# Nanobody substitutions against a pyruvate:ferredoxin oxidoreductase core domain

A leucine in a loop of the target lies at the middle of this binding site, with an arginine on the helix just before it and acidic residues on another helix nearby. The target is a pyruvate:ferredoxin oxidoreductase core domain-containing protein from the Terrabacteria group, and the binder is a 120-residue nanobody. Every structure and effect on binding described here comes from prediction, with no laboratory test.

Target sequence: MDDPDEARILVLGWGSTYGPITAAVRRLRKDGFPVAQAHLRHLNPFPRNLDEVLERYDKVVLPEMNLGQLATLIRAKYLTNIHSVTQVNGMPFKAAQLAEAVQEASRAQ

Starting nanobody: QVQLQESGGGLVQAGGSLRLSCAASGSNIRNYAMGWYRQAPGKEREFVAGIFNEGYTSYADSVKGRFTISRDNDTVYLQMNSLKPEDTAVYYCAARNQSRNRGGSRKIYWGQGTQVTVSS

Modelled complex:
Amino acid sequence: MDDPDEARILVLGWGSTYGPITAAVRRLRKDGFPVAQAHLRHLNPFPRNLDEVLERYDKVVLPEMNLGQLATLIRAKYLTNIHSVTQVNGMPFKAAQLAEAVQEASRAQ
Amino acid sequence: QVQLQESGGGLVQAGGSLRLSCAASGSNIRNYAMGWYRQAPGKEREFVAGIFNEGYTSYADSVKGRFTISRDNDTVYLQMNSLKPEDTAVYYCAARNQSRNRGGSRKIYWGQGTQVTVSS
């Protein structure tokens, strides 16, 4: 993981969102916005330290190409807040779109 | 410190209804996500329903359409309709502060549990 020391926001993904998320993270970092990235290969079982990892950050943004499948699982397992960003139109996320969503999440309370 | 007290459990016939309540006490409790989990003998505890910031709710697939979670300030409710013997379990209320912080892990608070028994 290529994470700046001061990142307060984690972008978490799984499956086919790796490329778009990586591109969005690079765009944000070039603009001076520190952000961390993590990606899950498997959902069952979850990594045993997932909650501990998520707790290191002020916000967790989770882009998904569905109605929020992973966000629902994480909320269920850990009773924890996740900033879900969903797209169900069959098109990949664009890097600019994801970067804007992450910045918007950083401004939300 | 958060303290949670469940009530409303009991014995009911299949097809019946129960309403569980969880009274929460503690500072800033309105900023906590609240949820219900259940554990049947010999099984792992499982998520039933949760209510999060701005009223977002989530349900386990096995209870969708039959159970409704709701919240009134410091109290969270679980309305359980069309109960089945498979719903028999100890039901636990849980709470977790929704405000993250960088310096530590947010604790999940648990109630003592209330028994729900659904007979055929």

Numbering runs sequentially along each chain and follows no antibody scheme. At the start, the binder's A33, F52 and R96 surround that leucine, the target's L79. The binder's Y56 meets the target's R75, while CDR3 arginines form salt bridges to the target's D51 and E55. Each design makes one substitution in the best design so far.

## Y56→D

Once Y56→D is introduced in CDR2, the predicted interaction with the target strengthens. The tyrosine rests against the target's R75 and hydrogen-bonds to it, whereas the aspartate forms a salt bridge with it. The binder's S58 also gains a hydrogen bond to R75, and several CDR3 contacts rearrange. The benefit may come from the charge pairing or simply from a smaller side chain beside the arginine. D56 is carried forward.

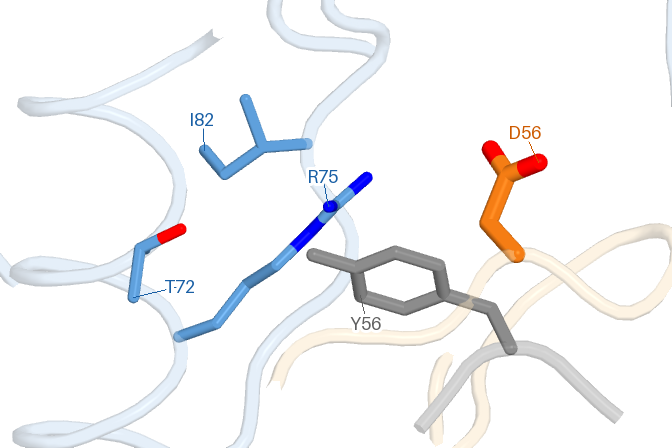
Y56→D beside the target's T72, R75 and I82, with the old side chain gray, the new one orange and target residues blue. Each close-up shows one of several predicted models, with close polar atoms joined by dashes; the discussion ignores those that don't recur across predictions.

## A95→I

A95→I against the best design so far is a tie in predicted binding. Alanine and isoleucine alike only graze the target's L79, so the added bulk at the base of CDR3 appears to find nothing useful to cover. A95 stays.

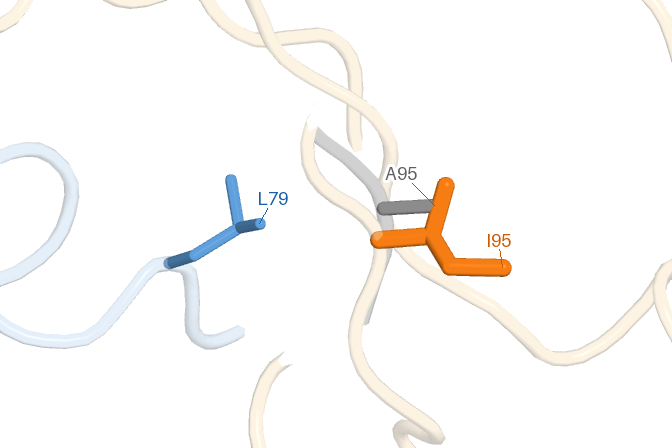
A95→I with the target's L79.

## R100→Y

With R100→Y in CDR3, modelled binding holds steady. The arginine hydrogen-bonds to the target's T80 and the backbone of L54 and N81, and lies against E55 and Y57. The tyrosine instead hydrogen-bonds to the target's R8 and leans on R8, R56 and D58, while the binder's N53 and Q98 pick up bonds to the L79–N81 loop. One set of contacts seems to compensate for the other, and R100 stays.

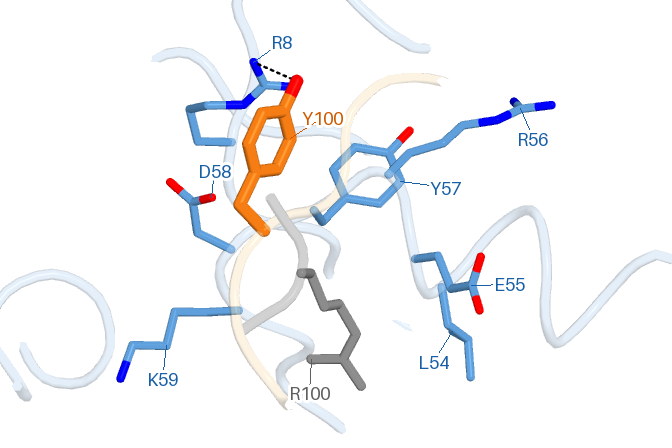
R100→Y with the target's R8 and the stretch from L54 to K59.

## F52→D

Consider F52→D in CDR2. Relative to the best design so far, predicted affinity is sharply lowered. The phenylalanine covers the target's R75, L79 and T80. With aspartate, the binder has no reliable modelled placement, so its new contacts cannot be read. A short, charged side chain probably cannot replace the ring's broad nonpolar surface, even near an arginine. F52 is retained.

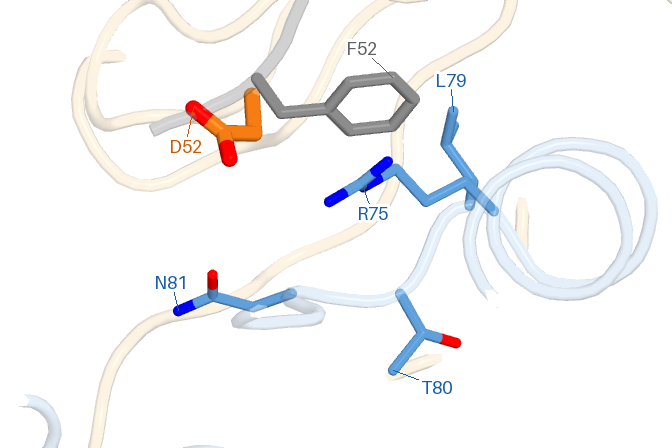
F52→D with the target's R75, L79, T80 and N81.

## N28→S

The prediction for N28→S is essentially unaltered binding. Neither side chain at this CDR1 position keeps a consistent contact with the target, which likely explains the indifference. N28 stays.

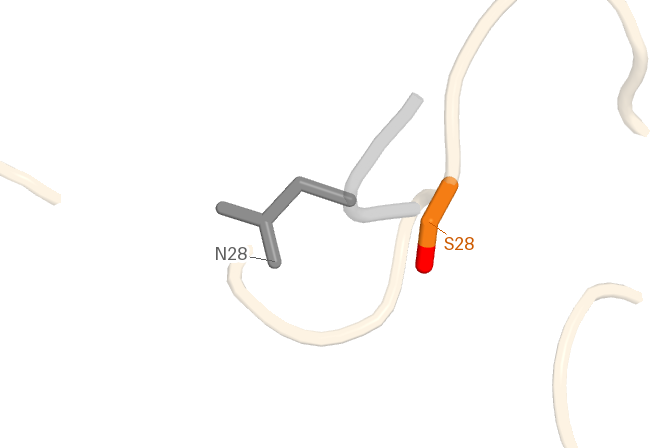
N28→S, with no target residue close enough to be drawn.

## Y59→H

Once Y59→H is introduced in CDR2, the modelled interaction remains much the same. Either ring only brushes the target's T72, and the binder's R102 loses contact with the target's R56 at no evident cost. The position appears peripheral, and Y59 stays.

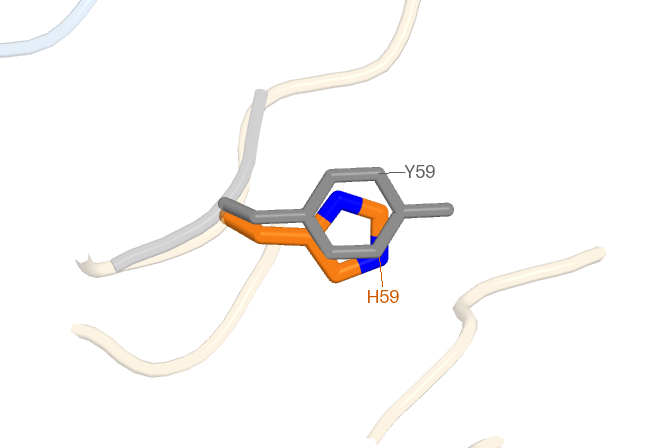
Y59→H, with no target residue near enough to show.

## D56→S

D56→S and the best design so far come out level in predicted binding. The salt bridge to the target's R75 gives way to a glancing contact, and the binder's R102 again leaves the target's R56. Since serine does about as well as aspartate, the earlier gain probably owes more to replacing the bulky tyrosine with a small polar residue than to charge. D56 stays.

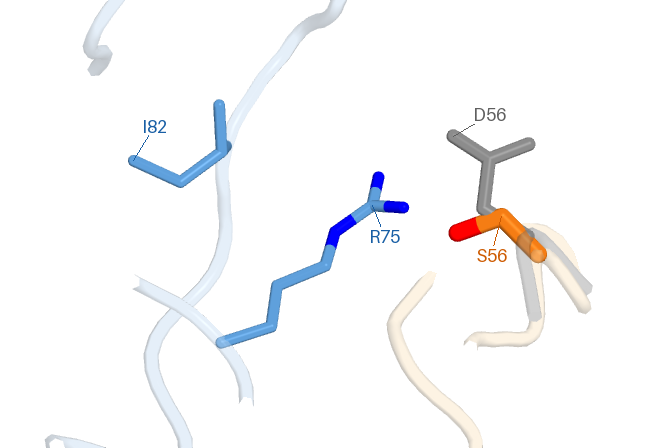
D56→S with the target's R75 and I82.

## A33→I

With A33→I in CDR1, predicted binding improves over the best design so far. Alanine reaches only the target's L79, while isoleucine extends across L79, T80 and N81. The binder's N53 backbone and Q98 also gain hydrogen bonds to N81. The larger, branched side chain plausibly fills space against this loop and steadies the polar contacts around it. I33 is carried forward alongside D56.

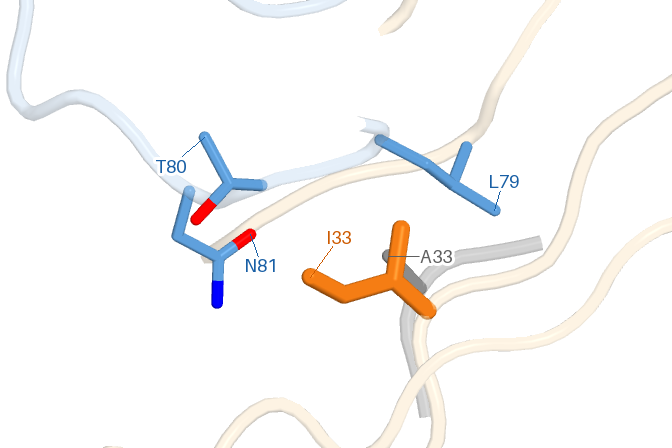
A33→I with the target's L79, T80 and N81.

## R96→N

Consider R96→N in CDR3, which lowers the computed affinity by a large margin. The arginine forms salt bridges with the target's D51 and E55, hydrogen-bonds to the backbone of Y78 and lies against L79. Asparagine keeps the Y78 and L79 contacts and adds a bond to the L79 backbone, but loses both salt bridges. Neighbouring contacts with the target's T80 and N81 also shift. Extra hydrogen bonding apparently cannot stand in for a long, positive side chain at the acidic pair. R96 is retained.

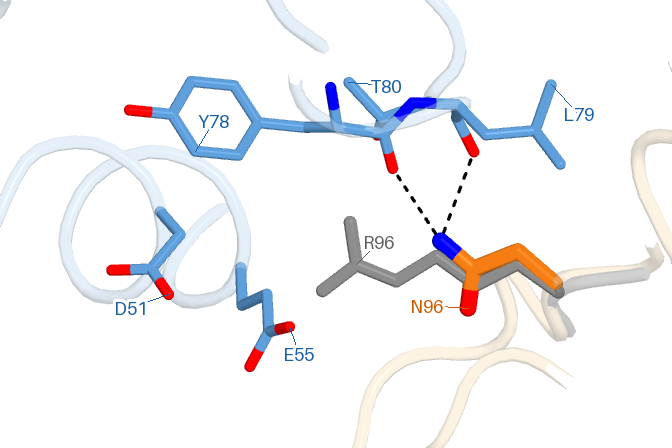
R96→N with the target's D51, E55, Y78, L79 and T80.

## G103→R

For G103→R in CDR3, the prediction is no real change in binding. The glycine sits at the fringe of the target's E55 and R56, and the arginine finds no stable partner. Positive charge near an acidic patch seems to add little unless it is positioned to pair. G103 stays.

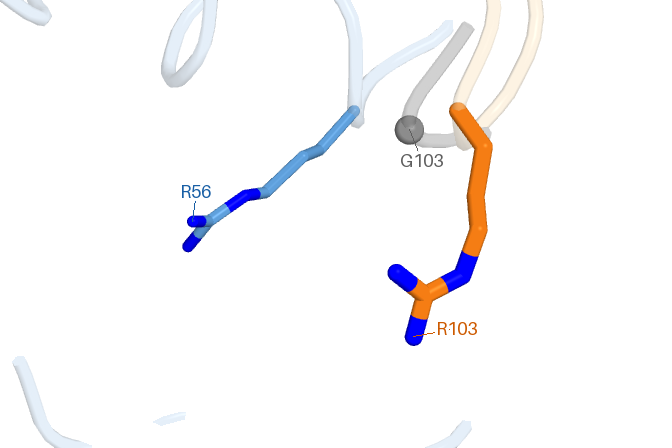
G103→R with the target's R56.

## R96→Y

Once R96→Y is introduced, the predicted interaction weakens greatly. Tyrosine still rests on the target's L79 but gives up the salt bridges to D51 and E55 and the bond to the Y78 backbone. New contacts elsewhere, including a salt bridge from the binder's E54 to the target's K59, do not make up the loss. Asparagine and tyrosine both keep touching L79 and both lose the acidic pair, which points to those salt bridges as the arginine's main contribution. R96 is retained.

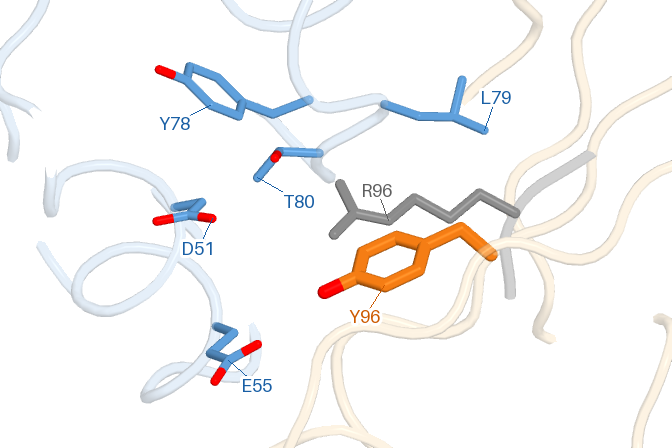
R96→Y with the target's D51, E55, Y78, L79 and T80.

## T57→D

Between T57→D in CDR2 and the best design so far, the predicted advantage goes to the latter. The threonine only skims the target's R75, and the aspartate makes no lasting contact. The binder's R102 gains a bond to the backbone of the target's A7, but these small changes do not explain the drop. T57 is retained.

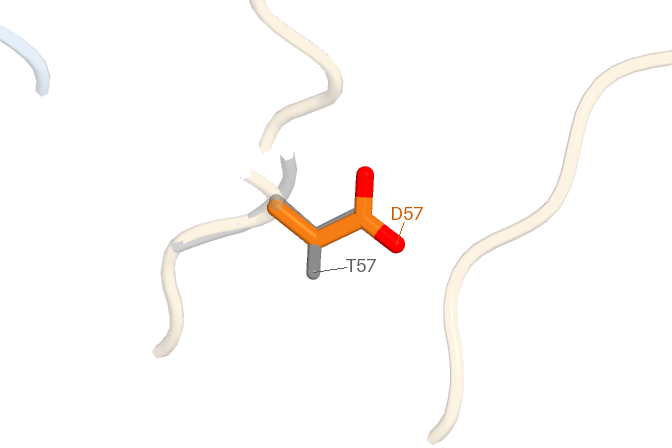
T57→D, with no target residue within drawing range.

## G104→L

With G104→L in CDR3, computed binding stays about level. Leucine, like glycine, makes only marginal contact with the target's E55, and a charged surface presumably offers a nonpolar side chain little. G104 stays.

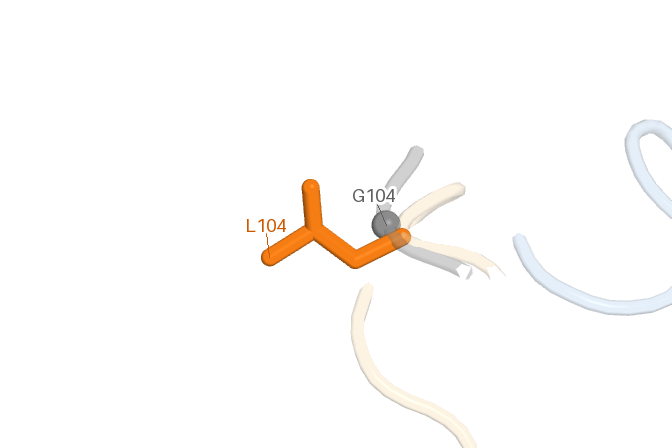
G104→L, with no target residue close enough to appear.

## F52→Y

Consider F52→Y, for which predicted affinity is lowered. The ring still covers the target's R75, L79 and T80, and the new hydroxyl even comes with a hydrogen bond to the R75 backbone. The contacts alone do not account for the loss, though burying a polar group may cost more than that bond returns. This would fit the larger loss with aspartate. F52 is retained.

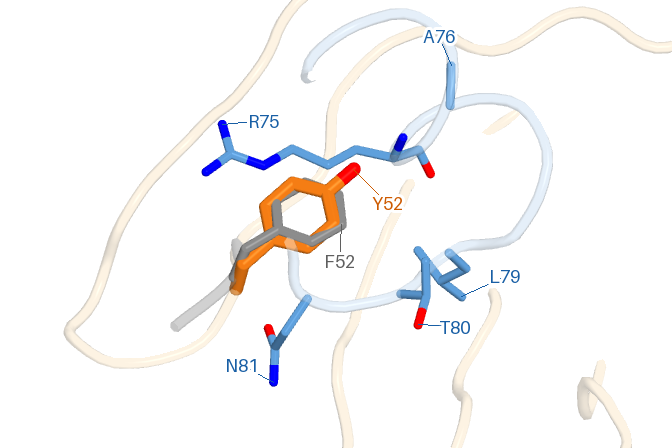
F52→Y with the target's R75, A76, L79, T80 and N81.

## I108→G

The prediction for I108→G in CDR3 is impaired binding. Isoleucine sits against the target's L79, and glycine loses that contact. The change probably uncovers part of the leucine and may also loosen the binder's loop. I108 is retained.

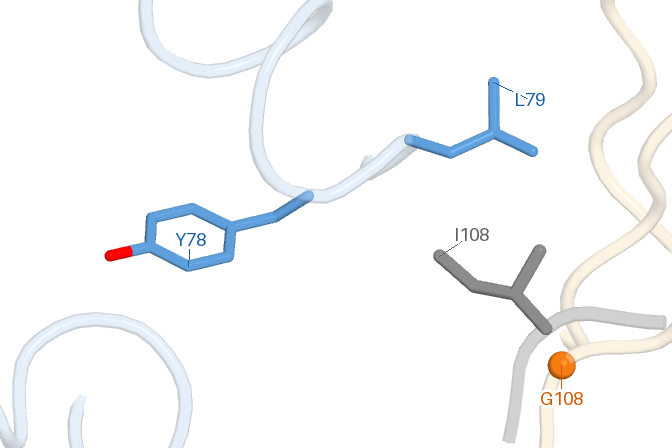
I108→G with the target's Y78 and L79.

## I33→E

Once I33→E is introduced, the modelled interaction becomes far weaker. Glutamate still touches the target's L79 and N81 but loses T80, and the hydrogen bonds from the binder's N53 and Q98 to N81 disappear. An unpaired charge against the leucine is the likely problem, since both nonpolar residues at this position fare better. I33 is retained.

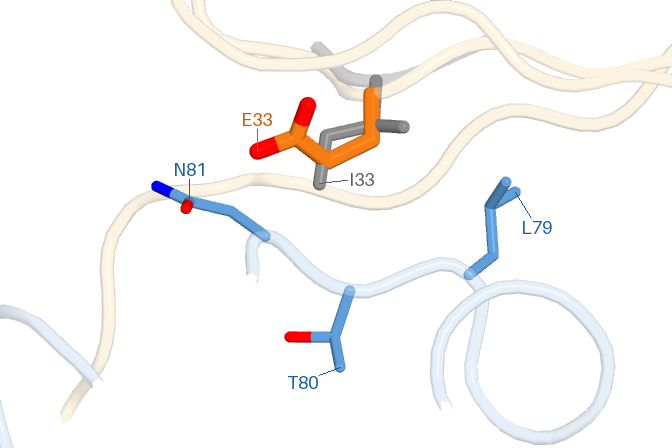
I33→E with the target's L79, T80 and N81.

## The resulting design

The best design overall carries Y56→D and A33→I. It is predicted to bind far better than the starting nanobody, and its interface is modelled with confidence.

Final nanobody: QVQLQESGGGLVQAGGSLRLSCAASGSNIRNYIMGWYRQAPGKEREFVAGIFNEGDTSYADSVKGRFTISRDNDTVYLQMNSLKPEDTAVYYCAARNQSRNRGGSRKIYWGQGTQVTVSS

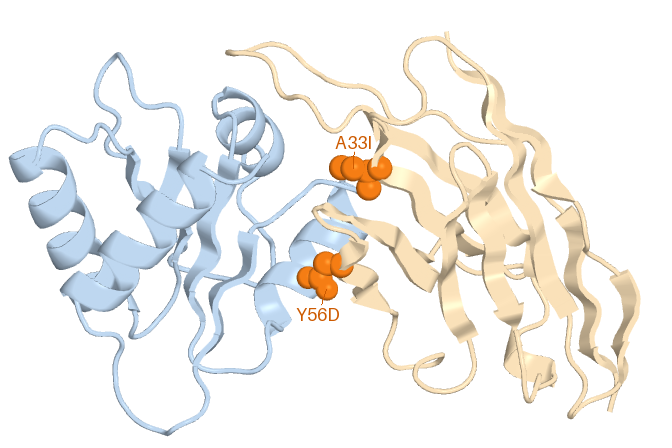
The whole final complex, with the target pale blue, the binder pale orange and the side chains that differ from the start as orange spheres.

## What this target wants

The predictions favor a nonpolar enclosure around the target's L79. On the binder, that means isoleucine at 33, phenylalanine at 52 and a hydrophobic side chain such as isoleucine at 108. They also favor arginine at 96, which touches the leucine while pairing with the target's D51 and E55. Beside the target's R75, binder position 56 does best with a small polar residue, either aspartate or serine.

Binder positions 28, 59, 95, 100, 103 and 104 each tolerate the one substitution tried, without predicted gain. The changes to avoid are an acid at 33, 52 or 57, a hydroxyl on the ring at 52, removal of the side chain at 108 and loss of the arginine at 96.